# Reshaping an antibody around a target lysine

A lysine on one strand of a DUF2642 domain-containing protein from Bacillales sits at the center of this binding site, surrounded by antibody loops.

Target: MNEKWNLNDPYVYGALNGLLNQPISVQTPRGSVRGMLRKVMPDHIVVQMGGAPFYIRINQIIWFKPEATRITPDSAE

Starting antibody Fv: VH: QVQLQQSAAELARPGASVKMSCKASGYTFTGHYMHWIKQRPGQGLEWIGYINIGVGYIEYNQKFRDKTTLTADKSSSTAYMQLSSLTSEDSAVYYCARDSDTFVGSAYWGQGTLVTVSA VL: QAVVTQESALTTSPGETVTLTCRSSTGAVTTSNNANWVQEKPDHLFTGLIGGTSNRFPGVPARFSGSLIGDKAALTITGAQTEDEAIYFCALAYGKLMVFGGGTKLTVL

Predicted complex (target, then binder):
């Protein structure tokens, strides 16, 4: 039997999913993390900083925002 | 050990629907994305879409949006793909593939389900 | 929609180093494209090799490495083995969407 559990802040996942594979900044109570958003899970996200994965619990996110890309942007027309 | 066991080959008529399954084992089903991929004979791979199992979000390749429906049953650790309004263009092998722990991608693949559409 | 292009075929010999490439029609491939590499062996046996441009999946031999070279993603096999004869697909992410390349048939000797 799978354990019953509920998503934290259920509407935030749509916003995070829209930022997959984009640079973001994430503010936690102890500081901010800037990197590439790689996964969105029910209880955490994965942000890659310089090749290293950073696992951030959803309930420790105060705010997040997309970052501007470099002068050679990743997204294509 | 991650394993993805897909349902048996399907033989169907044009205009029918088929629903195939992908039974997952060896990991926490709700902690991963499940992709679906199409391969026609002698052709490359086409990404159909994914379902983020634990969050419940689904993304489709627009080419397949009106053709496919992705679902999952968390209690049985099984992902499903339904193809509707079948045509000969839908004859292919269809794969499920799970992401890695870090990246949304296609790290672990099922053995494929052959769908044959014939009059 | 973006088109992802790979060499149709390459030939190498056991012990040699070979590099397969993956180009995006939309511009230079970057880490945002989350390049993935997948190996297809006979009878539709698919195995993921690399994700996130350069990160080998568990159990993948160290001879496989991923990188960005110029404007392309690249898969390098250092010291190719006869068992590496296969079709290799790349896939590039465009945000939450994914596009596969046409695949490269690698012949080893």

That lysine, Lys39, forms a salt bridge with heavy-chain Asp99, while the light chain lies against Asn21, Met36 and Arg38. Numbering is sequential along each chain, and residues without a chain label belong to the target. Every structure and binding outcome here is computed, with nothing measured. Each candidate is built on and compared with the reference, the best design so far.

## Heavy-chain Y57K/D99S, light-chain S32L/G95A

Predicted affinity falls sharply, and no reliable pose emerges. Serine cannot replace the salt bridge to Lys39, a plausible cause, though the other three substitutions also alter contact residues.

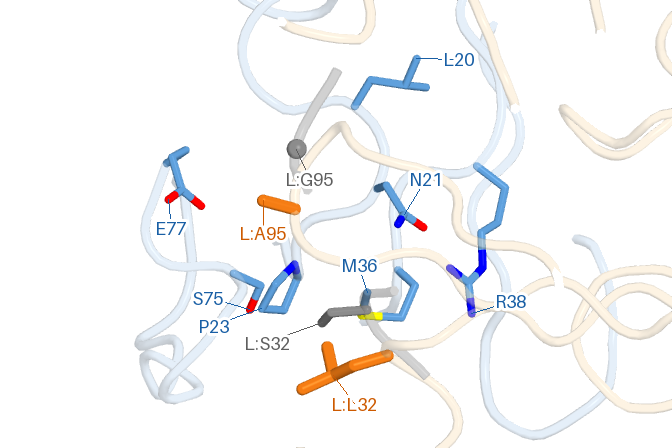
Light-chain S32L/G95A near Asn21 and Met36, with old side chains gray, new ones orange and target residues blue. Here and below, any dashes link polar atoms that lie close in one sampled model; the description keeps to bonds found in a majority of the models.

## Heavy-chain H32F, light-chain T31Q

This candidate is expected to be a weaker binder. Heavy-chain Phe32 only grazes Lys39 and Met41, as histidine did. Light-chain Gln31 keeps its backbone hydrogen bond to Arg38 and adds packing on Met36, so the contacts leave the decline unexplained.

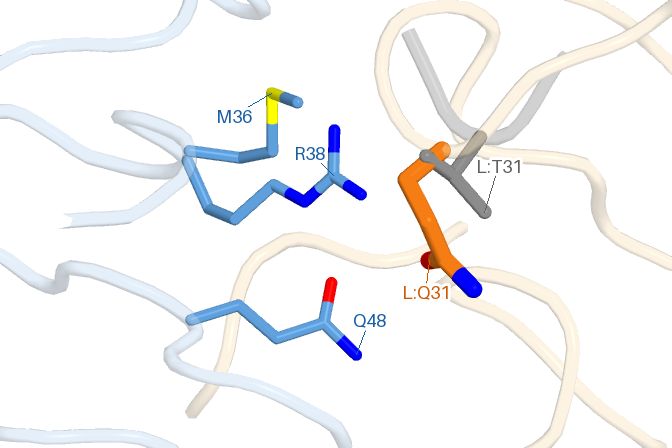
Light-chain T31Q beside Met36 and Arg38.

## Heavy-chain Y33N/V55T/E59I, light-chain N34Y

The set is computed to be strongly unfavorable, with no dependable placement. In the reference, heavy-chain Tyr33 packs on Lys39 and Met41 and hydrogen-bonds to the Val40 backbone. Heavy-chain Val55 rests on Tyr13, Met41 and Pro42. Polar replacements may suit these greasy surfaces poorly.

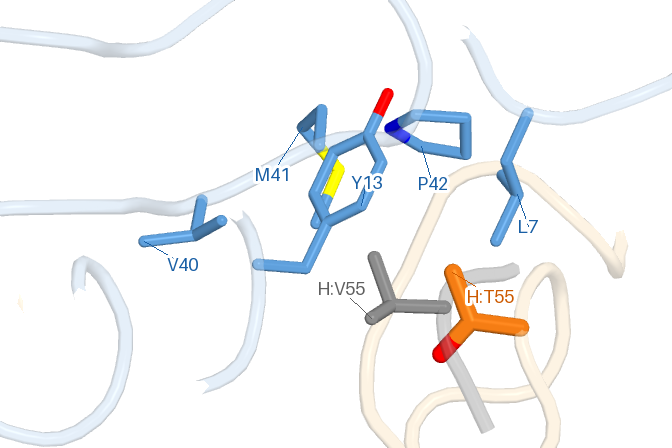
Heavy-chain V55T overlaid on the reference pose near Tyr13 and Pro42.

## Heavy-chain T30D/Y33F/Y50F/Y57F

Predicted affinity drops steeply and the pose becomes uncertain. Phenylalanine preserves each ring but removes its hydroxyl. That may matter at heavy-chain positions 33 and 57, whose tyrosines hydrogen-bond to the backbones of Val40 and Gly14, respectively.

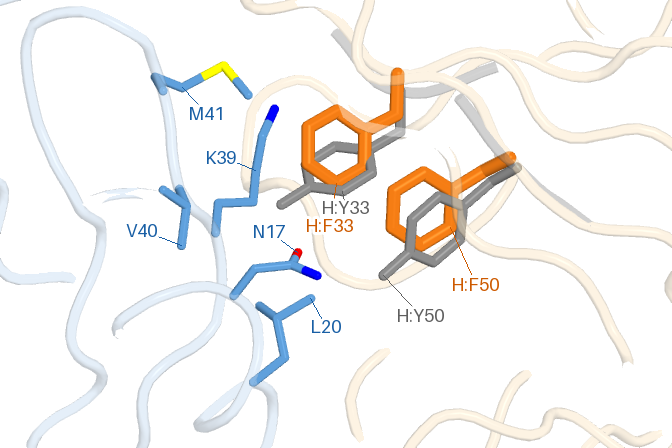
Heavy-chain Y33F/Y50F overlaid on the reference pose near Asn17 and Val40.

## Heavy-chain Y50L/G54M/F103Y/V104Q

A much weaker binder is expected, without a trustworthy pose. Heavy-chain Val104 packs on Leu20 and Lys39, where polar glutamine may fit badly. Methionine also adds bulk where a glycine skirted Pro42.

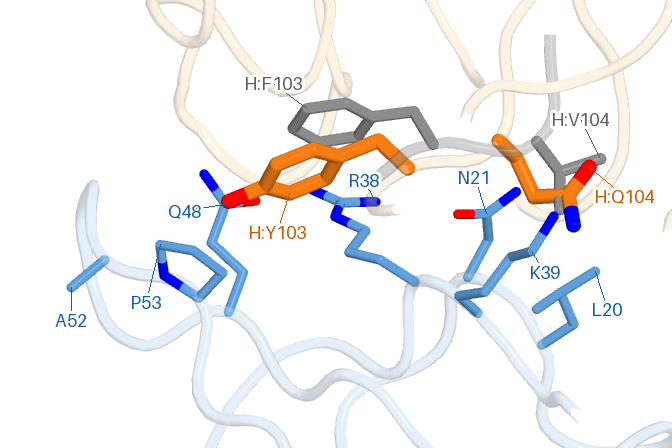
Heavy-chain F103Y/V104Q near Leu20, Arg38 and Lys39.

## Heavy-chain G31S/D101E

These modest substitutions are computed to be highly unfavorable, leaving the pose unresolved. Both sit by Lys39, which heavy-chain Asp101 binds through its backbone. Glutamate retains the charge, so crowding or altered loop shape is a possible explanation.

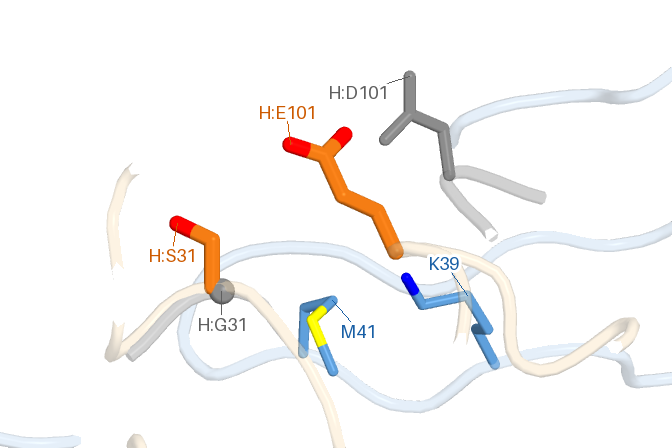
Heavy-chain G31S/D101E overlaid on the reference pose beside Lys39 and Met41.

## Heavy-chain M34I/V104I, light-chain A93Q

Predicted affinity falls. Light-chain Gln93 gains hydrogen bonds to Asn21 and the Leu20 backbone, but heavy-chain Ile104 packs on Arg38 instead of Leu20 and Lys39. Heavy-chain Tyr33 also leaves Met41. The new bonds apparently do not repay the rearrangement.

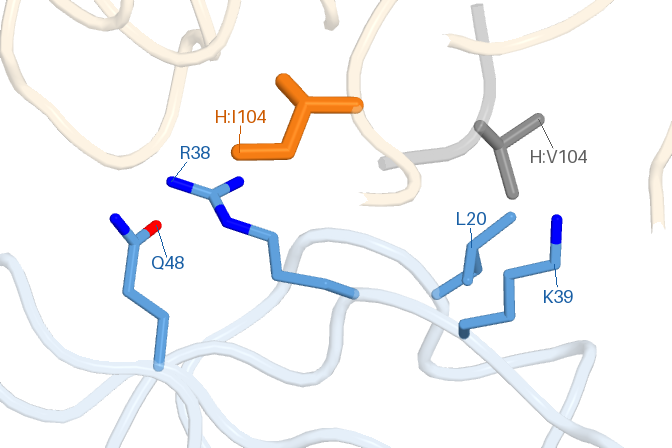
Heavy-chain V104I among Leu20, Arg38 and Lys39.

## Heavy-chain H32L/D101P, light-chain S32N

The candidate is expected to bind far more weakly and cannot be placed reliably. Proline restricts the backbone and lacks an amide hydrogen, which could disrupt heavy-chain CDR3 at Lys39. Asparagine brings a polar amide toward Met36.

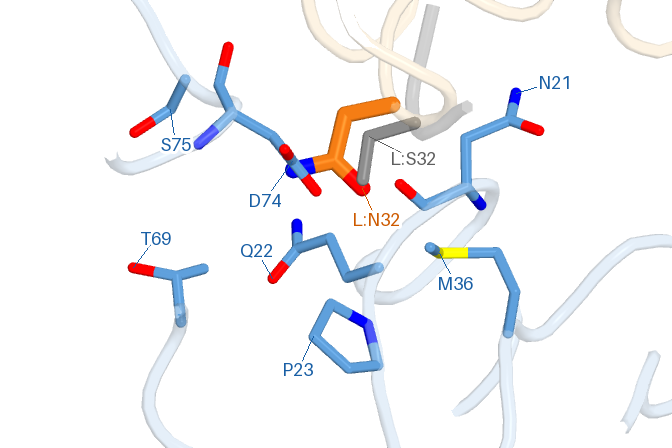
Light-chain S32N overlaid on the reference pose near Pro23 and Met36.

## Heavy-chain Y33D, light-chain S32D/N55S

Computed affinity plunges, and no convincing pose remains. Aspartate replaces the ring against Lys39 and Met41 and puts another charge beside Met36. Burying carboxylates against nonpolar surfaces is probably costly.

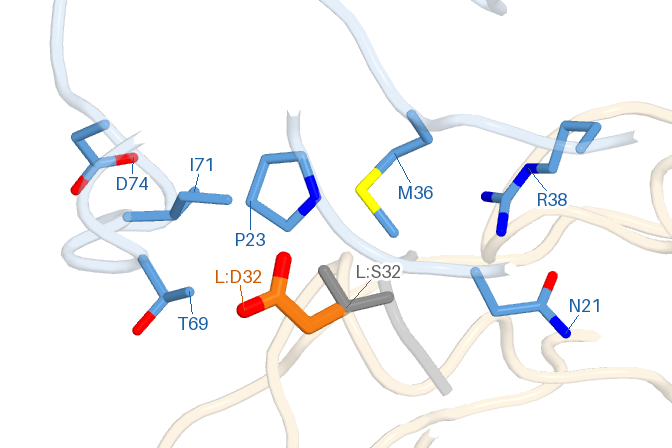
Light-chain S32D near Pro23, Met36 and Thr69.

## Heavy-chain T102V/A107E, light-chain S32I

Predicted affinity rises, and this candidate becomes the reference. Light-chain Ile32 covers Pro23, Met36 and Thr69, where serine reached only Met36. Heavy-chain Val102 keeps threonine's packing on Pro53 without a hydroxyl to bury, while heavy-chain Glu107 makes no lasting contact.

Better nonpolar packing may outweigh the lost hydrogen bonds from heavy-chain Tyr57 and Asp101. Credit remains shared, and the earlier set containing light-chain S32L cautions that a hydrophobic residue is no guarantee.

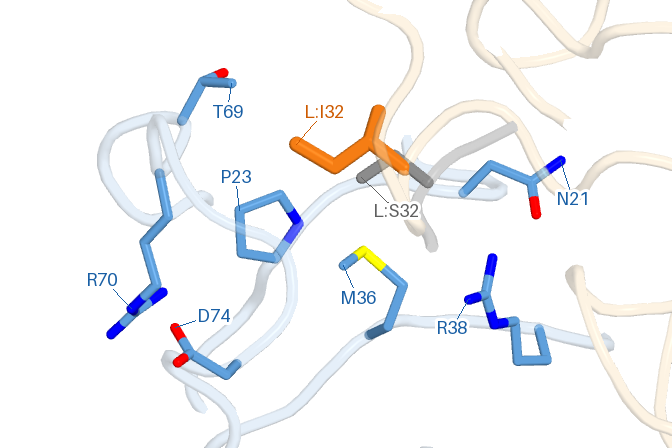
Light-chain S32I beside Pro23, Met36 and Thr69.

## Heavy-chain Y57H/F103N/S106A, light-chain A28V

A stronger binder is expected, so all four substitutions carry forward. Heavy-chain Tyr57 had packed on Gly14 and Asn17. Histidine instead packs on Tyr13 and hydrogen-bonds to it and Asn17, suggesting that a compact polar ring suits this helix.

Heavy-chain Asn103 retains packing on Arg38 but gives up Gln48, and neighboring heavy-chain Val104 gains a backbone-to-backbone hydrogen bond with Arg38. The other two substitutions stay off the target.

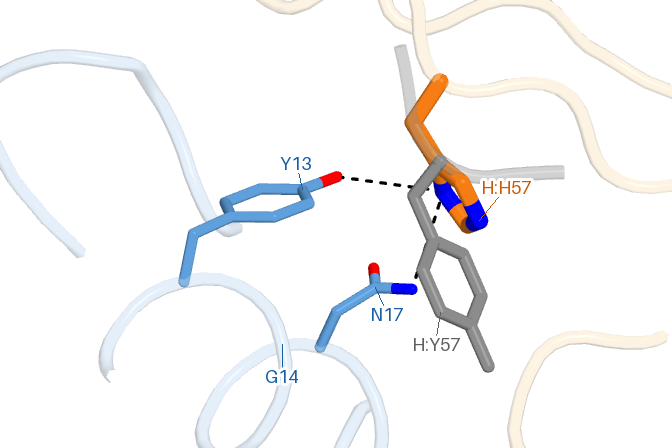
Heavy-chain Y57H beside Tyr13, Gly14 and Asn17.

## Heavy-chain Y50W/S100A

This pair is computed to be favorable and joins the reference. Heavy-chain Trp50 only brushes Asn17 and Leu20, like the tyrosine before it. Heavy-chain Ala100 preserves the backbone hydrogen bond to Lys39, which needs no serine hydroxyl. These contacts do not explain the gain.

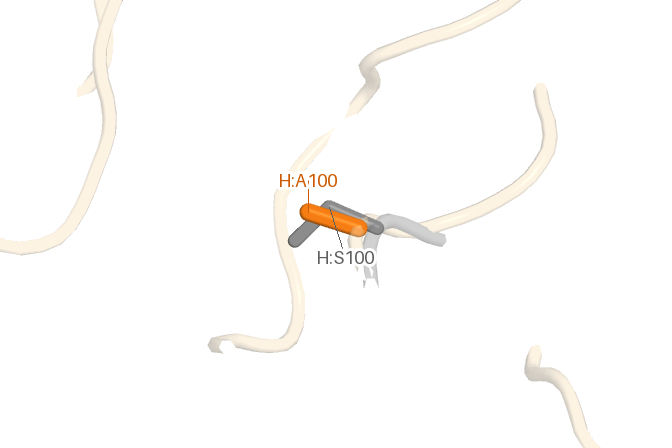
Heavy-chain S100A, with no target residue close enough to draw.

## Heavy-chain G54V/H57Q/D99N

Predicted affinity falls a long way, and the pose shifts. Heavy-chain Val54 gains packing on Pro42, while heavy-chain Gln57 hydrogen-bonds to Tyr13 and Asn17 without histidine's packing. Neutral heavy-chain Asn99 loses the salt bridge, and heavy-chain Ala100 and Val104 also release Lys39. That loosened grip is the likeliest cause.

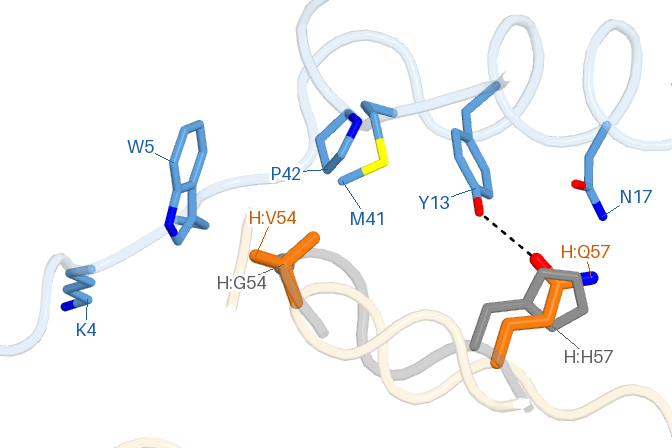
Heavy-chain G54V/H57Q near Tyr13, Asn17 and Pro42.

## Heavy-chain G31K/G56F, light-chain T31G

Predicted affinity is essentially unchanged, and the reference stays. The new heavy-chain side chains merely skim the target. Light-chain Gly31 loses packing on Met36 but keeps the Arg38 hydrogen bond, which uses its backbone. Heavy-chain Asp101 regains its bond to Lys39, perhaps compensating.

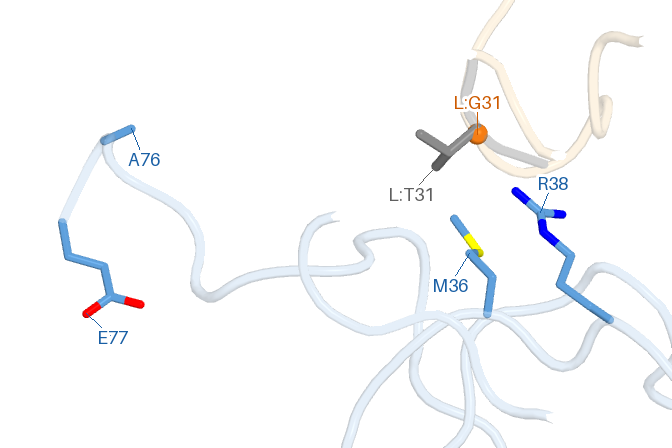
Light-chain T31G beside Met36 and Arg38.

## Heavy-chain V55T, light-chain G95H

The pair is computed to be very unfavorable, with no settled pose. Threonine puts a hydroxyl where heavy-chain Val55 packs on Tyr13 and Pro42. Histidine may crowd the spot where light-chain Gly95 hydrogen-bonds to Asn21 through its backbone.

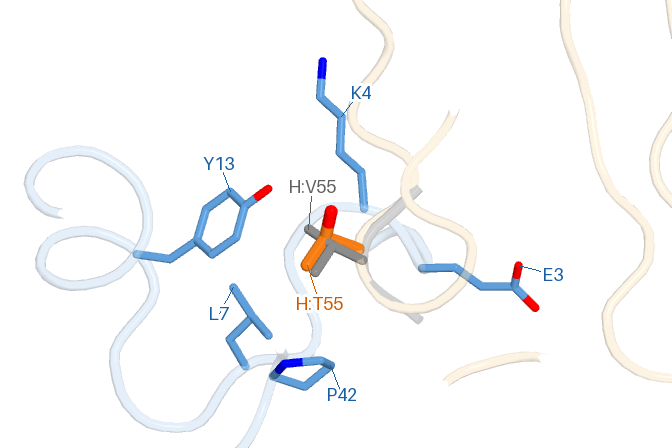
Heavy-chain V55T overlaid on the reference pose near Leu7, Tyr13 and Pro42.

## Heavy-chain Y33K/D101A, light-chain G52L

A far weaker binder is predicted, and its placement is unclear. Lysine removes the heavy-chain Tyr33 ring and brings positive charge toward Lys39. Leucine could obstruct the backbone hydrogen bond from light-chain Gly52 to Gln48.

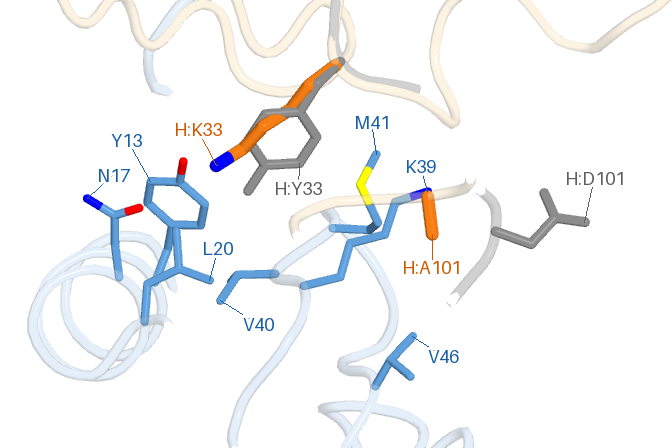
Heavy-chain Y33K/D101A overlaid on the reference pose near Lys39 and Met41.

## Heavy-chain V55T, light-chain I32S

Predicted affinity declines severely, with no credible pose. Both substitutions make a nonpolar contact polar, and serine is probably too small to span Pro23, Met36 and Thr69. Every candidate carrying heavy-chain V55T fares badly, although it is never tested alone.

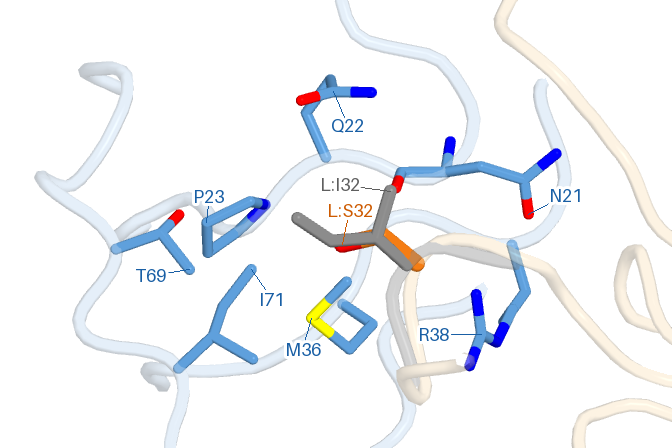
Light-chain I32S overlaid on the reference pose near Pro23, Met36 and Thr69.

## Heavy-chain D99H/D101L, light-chain K96N

Much weaker binding is expected, and the pose is indeterminate. Two negative charges disappear near Lys39, including its salt-bridge partner. Asparagine also shortens the side chain with which light-chain Lys96 packs on Asn17 and Leu20. Either could contribute.

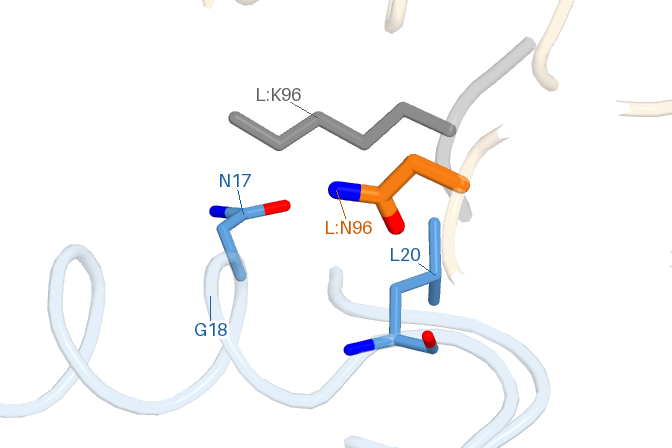
Light-chain K96N beside Asn17 and Leu20.

## What the predictions favor

The best design carries heavy-chain Y50W/Y57H/S100A/T102V/F103N/S106A/A107E and light-chain A28V/S32I. It is predicted to be a much stronger binder than the start, with a confidently modelled interface.

Final Fv: VH: QVQLQQSAAELARPGASVKMSCKASGYTFTGHYMHWIKQRPGQGLEWIGWINIGVGHIEYNQKFRDKTTLTADKSSSTAYMQLSSLTSEDSAVYYCARDADVNVGAEYWGQGTLVTVSA VL: QAVVTQESALTTSPGETVTLTCRSSTGVVTTINNANWVQEKPDHLFTGLIGGTSNRFPGVPARFSGSLIGDKAALTITGAQTEDEAIYFCALAYGKLMVFGGGTKLTVL

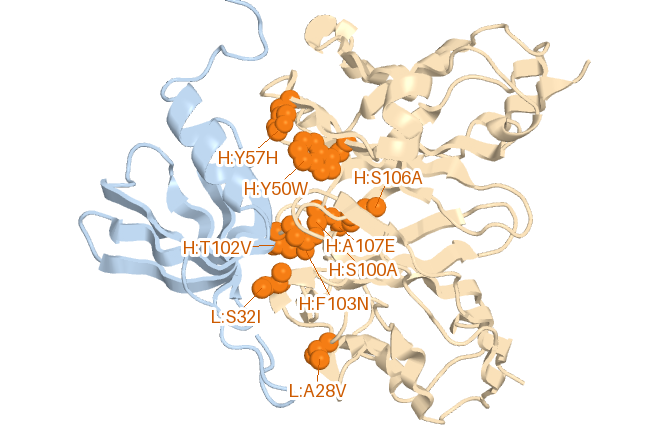
The final complex, with the target pale blue, the antibody pale orange and substituted side chains as orange spheres.

Because substitutions came in groups, individual preferences are inferences. At the center, the predictions favor heavy-chain Asp99 pairing with Lys39, and heavy-chain Tyr33 covering Lys39 and Met41 while bonding to Val40. Backbone hydrogen bonds from heavy-chain Ala100 and Val104 and light-chain Thr31 secure the same strand.

Around that core, they favor branched nonpolar side chains: heavy-chain Val55 on Tyr13 and Pro42, heavy-chain Val102 on Pro53, and light-chain Ile32 on Pro23, Met36 and Thr69. Heavy-chain His57 offers Tyr13 both a ring and a hydrogen bond.

They argue against removing the salt bridge, replacing heavy-chain Tyr33, making the nonpolar contacts polar, or enlarging light-chain Gly52 and Gly95, whose backbones meet Gln48 and Asn21.